The target is large ribosomal subunit protein uL23 from Candidatus Amesbacteria.

Target sequence: MILIRPIISEKSVSEAGKKKYTFQVEVSANKTQVKKAVEKAFDVKVVSVQTIVVPGKTYRTGKKWLISQKSDWKKAIVTVAGDKTIDLFEVGKSEK

Starting binder: SEEEELEILVEIYYWALQQIRRKYPKSRYRRYARYLRRRAKRNPKQARAVEIAIRIIEEEEREQ

Modelled complex:
């Protein structure tokens, strides 16, 4: 499974207005795999994919053995052509 | 396969709805869910995925 989840934030919602949609994807996924997965899932035409590997964080609190280890993860920003949209990013908006 | 495509869409809609549910008041979540239902109606696979995802979240709320 290439697509893991949409990343919904103030920035990603703003980018959605420019037809740029942000997803968490498998860290091993390449741009072609992401493009095909998005096109298949949403019936859209993807014209570009940008990927960014985000370093995972490791936390150690003052308490012994409380370690939060997070793997690196990959963010993909997908640009869609044409008049079709991915509607996941229309937060707080009504189509009426 | 069609079943795999449906599962992918359900997962994506679930996590979208969950992010809104955790971050915003229930009124915003309800508006967002209603919006997704409306937009998905044009694509039967998307419409089914949205309904399944909403049902899962609402069942989780009853268990909590």
């Amino acid at each position: 499974m290439i697509l893991i989840r949409p990343i919904i934030s103030e920035k990603s919602v703003s980018e959605a207005g420019k037809k740029k949609y942000t997803f968490q994807v498998e860290v091993s996924a390449n741009k072609t795999q992401v493009k095909k997965a998005v096109e298949k899932a949403f019936d859209v035409k993807v014209v570009s994919v940008q990927t960014i590997v985000v370093p995972g964080k490791t936390y150690r609190t003052g308490k012994k053995w409380l370690i939060s280890q997070k793997s690196d993860w990959k963010k993909a920003i997908v640009t869609v052509a044409g008049d079709k949209t991915i509607d996941l990013f229309e937060v707080g908006k009504s189509e009426k | 396969s069609e079943e795999e495509e449906l599962e992918i869409l359900v997962e994506i809609y679930y996590w979208a709805l969950q992010q809104i549910r955790r971050k915003y008041p229930k009124s915003r979540y309800r508006r967002y869910a209603r919006y997704l239902r409306r937009r998905a109606k044009r694509n039967p696979k998307q419409a089914r995925a949205v309904e399944i995802a909403i049902r899962i979240i609402e069942e989780e709320e009853r268990e909590q």

All structures and effects on binding described here are computed predictions, not measurements.

## Trial 1: E5L

E5L raises predicted affinity and joins the parent sequence. The glutamate, in the binder's first helix, forms a salt bridge with target K40. Leucine gives that up but still lies against the lysine and also reaches target A41, so nonpolar contact seems worth more here than the charge pair.

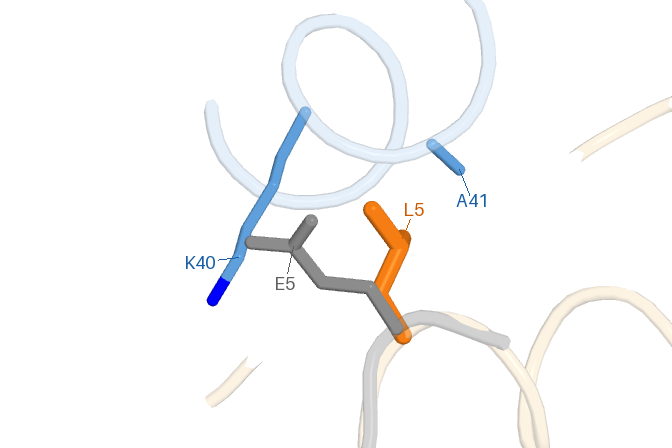
E5L beside target K40 and A41, with the old side chain gray, the new one orange and target residues blue. Throughout, dashed lines are the polar contacts of just the one model drawn; some don't hold up in repeat predictions, and the text doesn't count them.

## Trial 2: R39K

R39K leaves predicted affinity essentially unchanged and is not kept. In the second helix, lysine stays against target D87 without arginine's salt bridge. Binder Y35 gains a hydrogen bond to the D87 backbone, which may compensate.

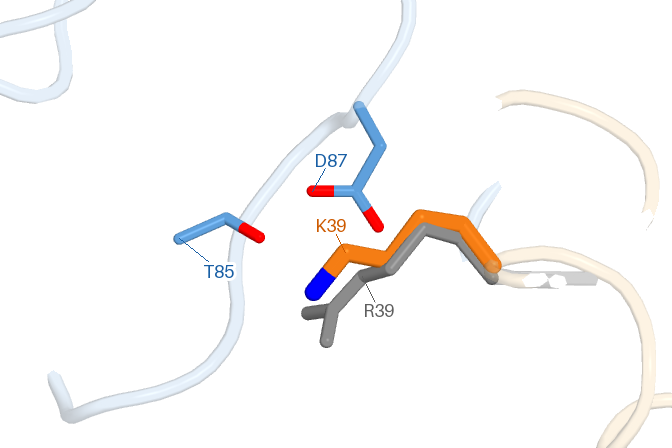
R39K with target T85 and D87.

## Trial 3: A16L

A16L brings a large predicted loss. This first-helix alanine sits just within reach of target P6, I8 and L88, and with leucine the complex can no longer be modelled with confidence. The space is probably too tight for a bigger side chain, so alanine stays.

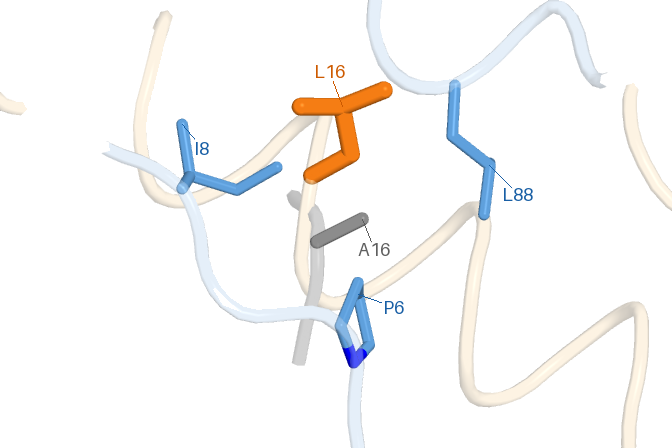
A16L with target P6, I8 and L88.

## Trial 4: E11D + L36N

E11D + L36N underperforms in silico and is dropped. The faint contact at binder position 11 shifts from target I4 to M1, while N36, like the leucine, only grazes target D87 and L88. Binder I12 loses its contact with L88. That hydrophobic patch may have loosened, though either mutation could be responsible.

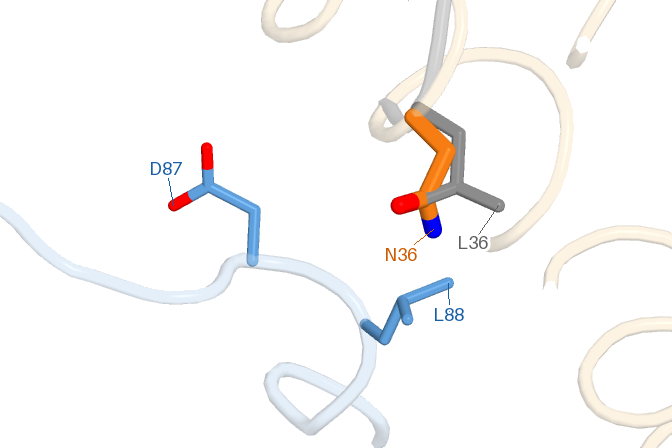
L36N with target D87 and L88.

## Trial 5: R28Y

With R28Y, predicted affinity is lower, so the parent sequence stands. The second-helix arginine only brushes target V91, whereas tyrosine rests against target G92 and hydrogen-bonds to its backbone. However, binder I20 loses target I8 and binder Y32 loses its packing against L88. The new peripheral contact appears to cost more central ones.

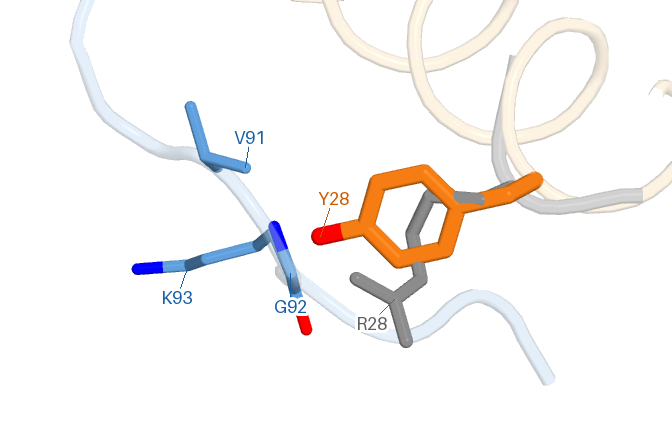
R28Y with target V91, G92 and K93.

## Trial 6: R39F

R39F gives a large predicted loss and is discarded. Phenylalanine still touches target D87 but cannot form a salt bridge. Lysine lost that bridge harmlessly, so the likelier problem is a bulky, uncharged ring beside a carboxylate.

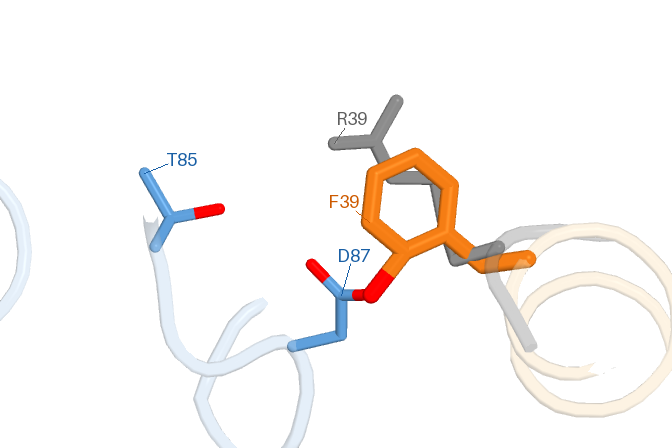
R39F with target T85 and D87.

## Trial 7: Q19L

Q19L lowers predicted affinity and is set aside. From the first helix, glutamine hydrogen-bonds to the backbone of target P6 and I8. Leucine keeps only the packing against I8, and binder I20 loses that residue, although binder W15 picks up P6. The target's backbone here seems to need a polar partner.

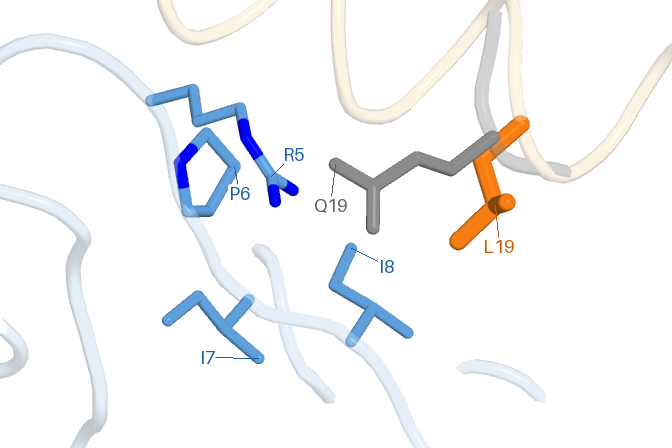
Q19L with target R5, P6, I7 and I8.

## Trial 8: I8M

The binder mutation I8M outperforms the parent sequence in silico and is carried forward. In the first helix, isoleucine contacts target M1, while the longer, more flexible methionine also reaches L3, plausibly filling this nonpolar surface better. Elsewhere, binder L36 settles against target D87 and binder Q46 hydrogen-bonds to the backbone of target A41.

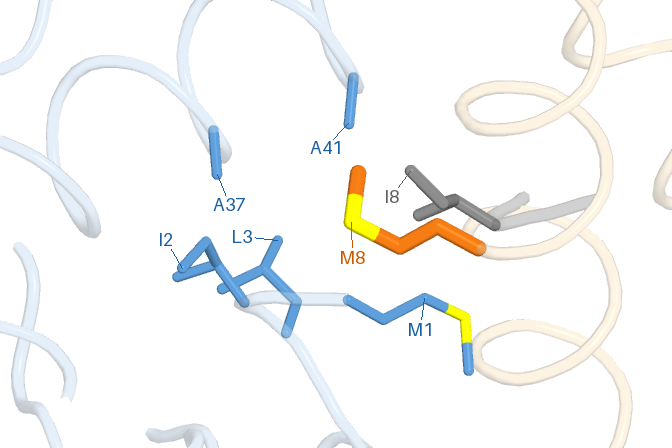
Binder I8M with target M1, I2, L3, A37 and A41.

## Trial 9: E11N + Y35M

E11N + Y35M yields a predicted gain, and both mutations enter the parent sequence. Asparagine keeps the contact with target M1 and adds a hydrogen bond to the backbone of target I4. Methionine gives up tyrosine's hydrogen bond and packing with target D87 but stays against E90. Binder L36 shifts from D87 to target L88, and binder R39 gains a salt bridge with E90. Either the new backbone bond or this rearrangement could account for the gain.

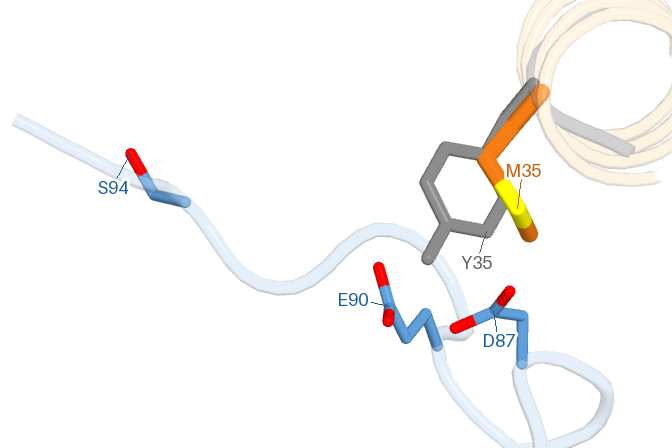
Y35M with target D87, E90 and S94.

## Trial 10: Q46R

Q46R makes no real difference to predicted affinity, and glutamine stays. In the third helix, arginine preserves the hydrogen bond to the backbone of target A41, touches F42 and forms a salt bridge with D43. The contacts do not explain why these additions bring no benefit.

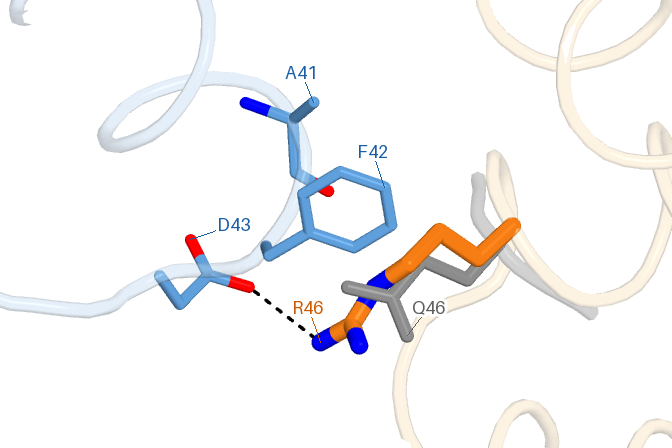
Q46R with target A41, F42 and D43.

## Trial 11: R39K + A53G

R39K + A53G performs about as well as the parent sequence in silico and is not adopted. Lysine remains against target D87 but loses the salt bridges to D87 and E90. Position 53, in the binder's third helix, has no lasting target contact as either residue. Again, the specific bridges look dispensable when a positive side chain remains.

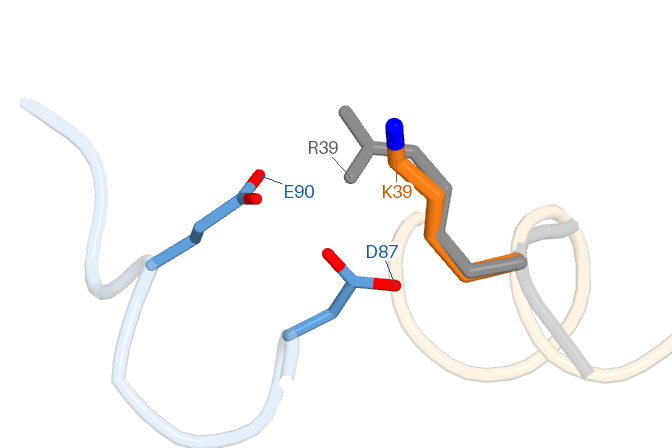
R39K with target D87 and E90.

## Trial 12: R28V

Predicted affinity holds level with R28V, which is not kept. Arginine only skims target V91 and G92, and valine makes no persistent contact, suggesting that the arginine contributes little.

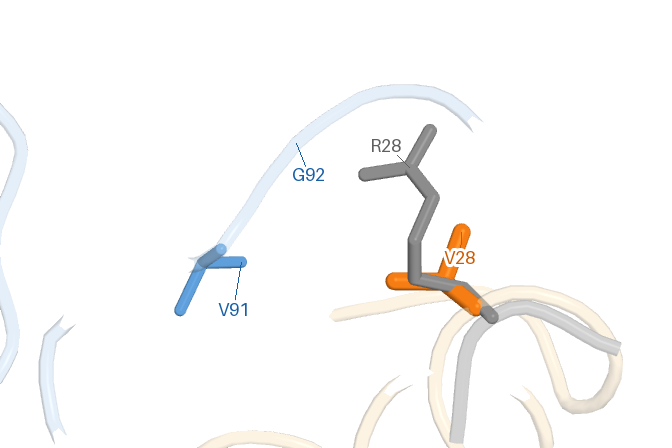
R28V with target V91 and G92.

## Trial 13: M35K + L36W

M35K + L36W underperforms by a wide margin in silico and is dropped. Lysine forms a salt bridge with target E90, and tryptophan extends from target L88 to V91. Meanwhile, binder I12, I20 and Y24 lose target L88, I8 and V91, respectively. The large ring may be wedging the first helix away, though the lysine's part cannot be separated.

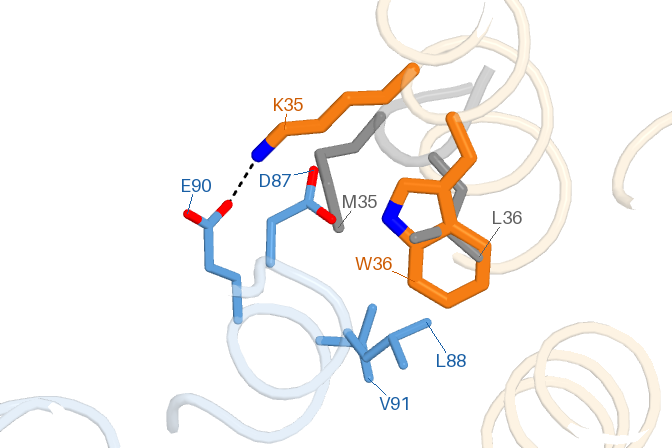
M35K + L36W with target D87, L88, E90 and V91.

## Trial 14: L36K

L36K results in a predicted loss, so leucine stays. Lysine leaves target L88 to lie against D87 and hydrogen-bond to its backbone, while binder R39 loses its salt bridge to D87. Binder R28 gains a bond to the backbone of target V91. These polar contacts seem a poor exchange for leucine's nonpolar fit against L88.

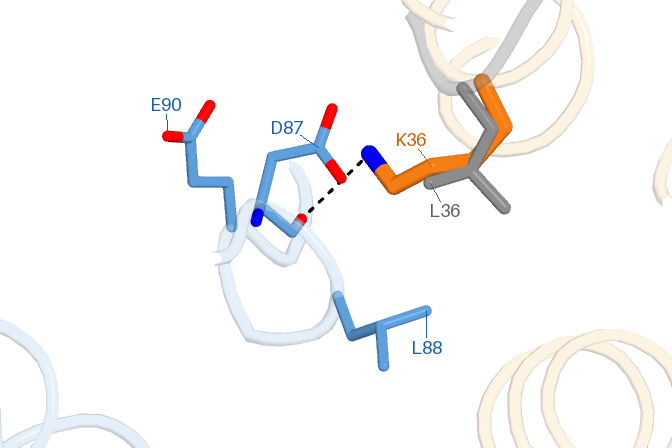
L36K with target D87, L88 and E90.

## Trial 15: Y32M + L36R

Predicted affinity is much lower with Y32M + L36R, and neither is kept. In the second helix, tyrosine hydrogen-bonds to the backbone of target L88 and lies across L88, E90 and V91, whereas methionine hardly reaches the last two. Arginine keeps the L88 contact and adds a salt bridge to D87 and bonds to the D87 and L88 backbone. Yet binder A16, I20 and M35 lose target P6, I8 and E90, respectively. Losing the aromatic anchor probably matters, but arginine may share the blame.

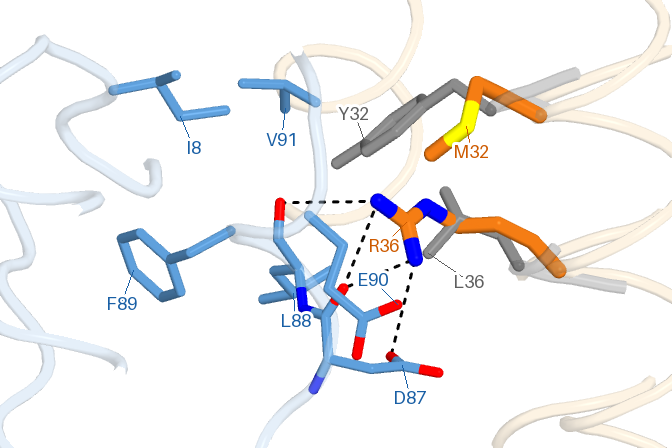
Y32M + L36R with target I8, D87, L88, F89, E90 and V91.

## Trial 16: R28Y + L36E

R28Y + L36E underperforms in silico and is left behind. Tyrosine again bonds to the backbone of target G92, and glutamate still touches target L88. Binder I12 trades L88 for target P6, binder Y32 loses its L88 packing, and binder M35 loses target E90. A negative charge near target D87 and E90 may be unfavorable, but R28Y already gave a predicted loss alone.

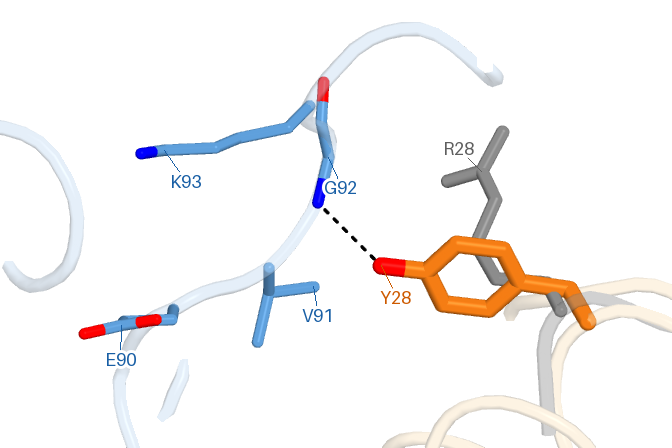
R28Y with target E90, V91, G92 and K93.

## Trial 17: Y13N + R28I

Y13N + R28I gives lower predicted affinity, leaving the parent sequence unchanged. The first-helix tyrosine rests on target L88, which asparagine scarcely reaches, and isoleucine only grazes target V91. Binder I12 loses L88 and binder Q46 loses its bond to target A41, while binder Q19, K23 and R42 gain polar contacts with target R5, I8 and D87, respectively. Since valine was tolerated at position 28, Y13N is the likelier cause, though it is not tested alone.

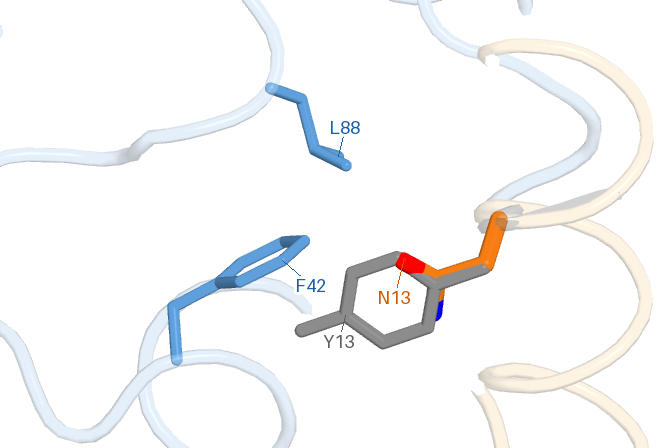
Y13N with target F42 and L88.

## The final design

The best design carries E5L + I8M + E11N + Y35M. Its predicted affinity is much higher than that of the starting binder, and its interface is modelled with confidence.

Final sequence: SEEELLEMLVNIYYWALQQIRRKYPKSRYRRYARMLRRRAKRNPKQARAVEIAIRIIEEEEREQ

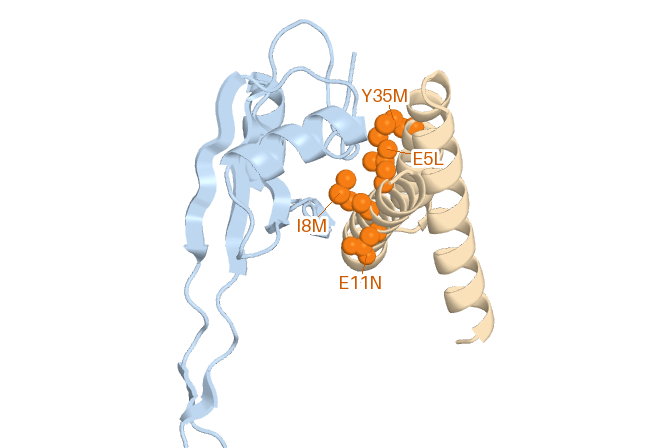
The final complex, with the target pale blue, the binder pale orange and the side chains that differ from the start as orange spheres.

## What the target wants

The predictions favor nonpolar side chains along the binder's first helix, with leucine at 5 against target K40 and A41 and methionine at 8 against target M1, L3 and A37. Binder I12, Y13, Y32 and L36 surround target L88, while binder I20 and Y24 cover target I8 and V91 between them. Position 16, facing target P6, appears to need a small residue.

Among polar groups, the predictions favor glutamine at binder position 19, which bonds to the backbone of target P6 and I8. Asparagine at 11 bonds to the backbone of target I4, though its benefit is seen only together with methionine at 35. Position 39 suits arginine or lysine near target D87.

The changes to avoid, by these predictions, are bulk at 16, tyrosine at 28, phenylalanine at 39 and leucine at 19. Every design replacing binder L36 also fares worse, though only lysine is tested alone. Extra salt bridges and hydrogen bonds are not expected to pay when they cost packing around target L88 and I8.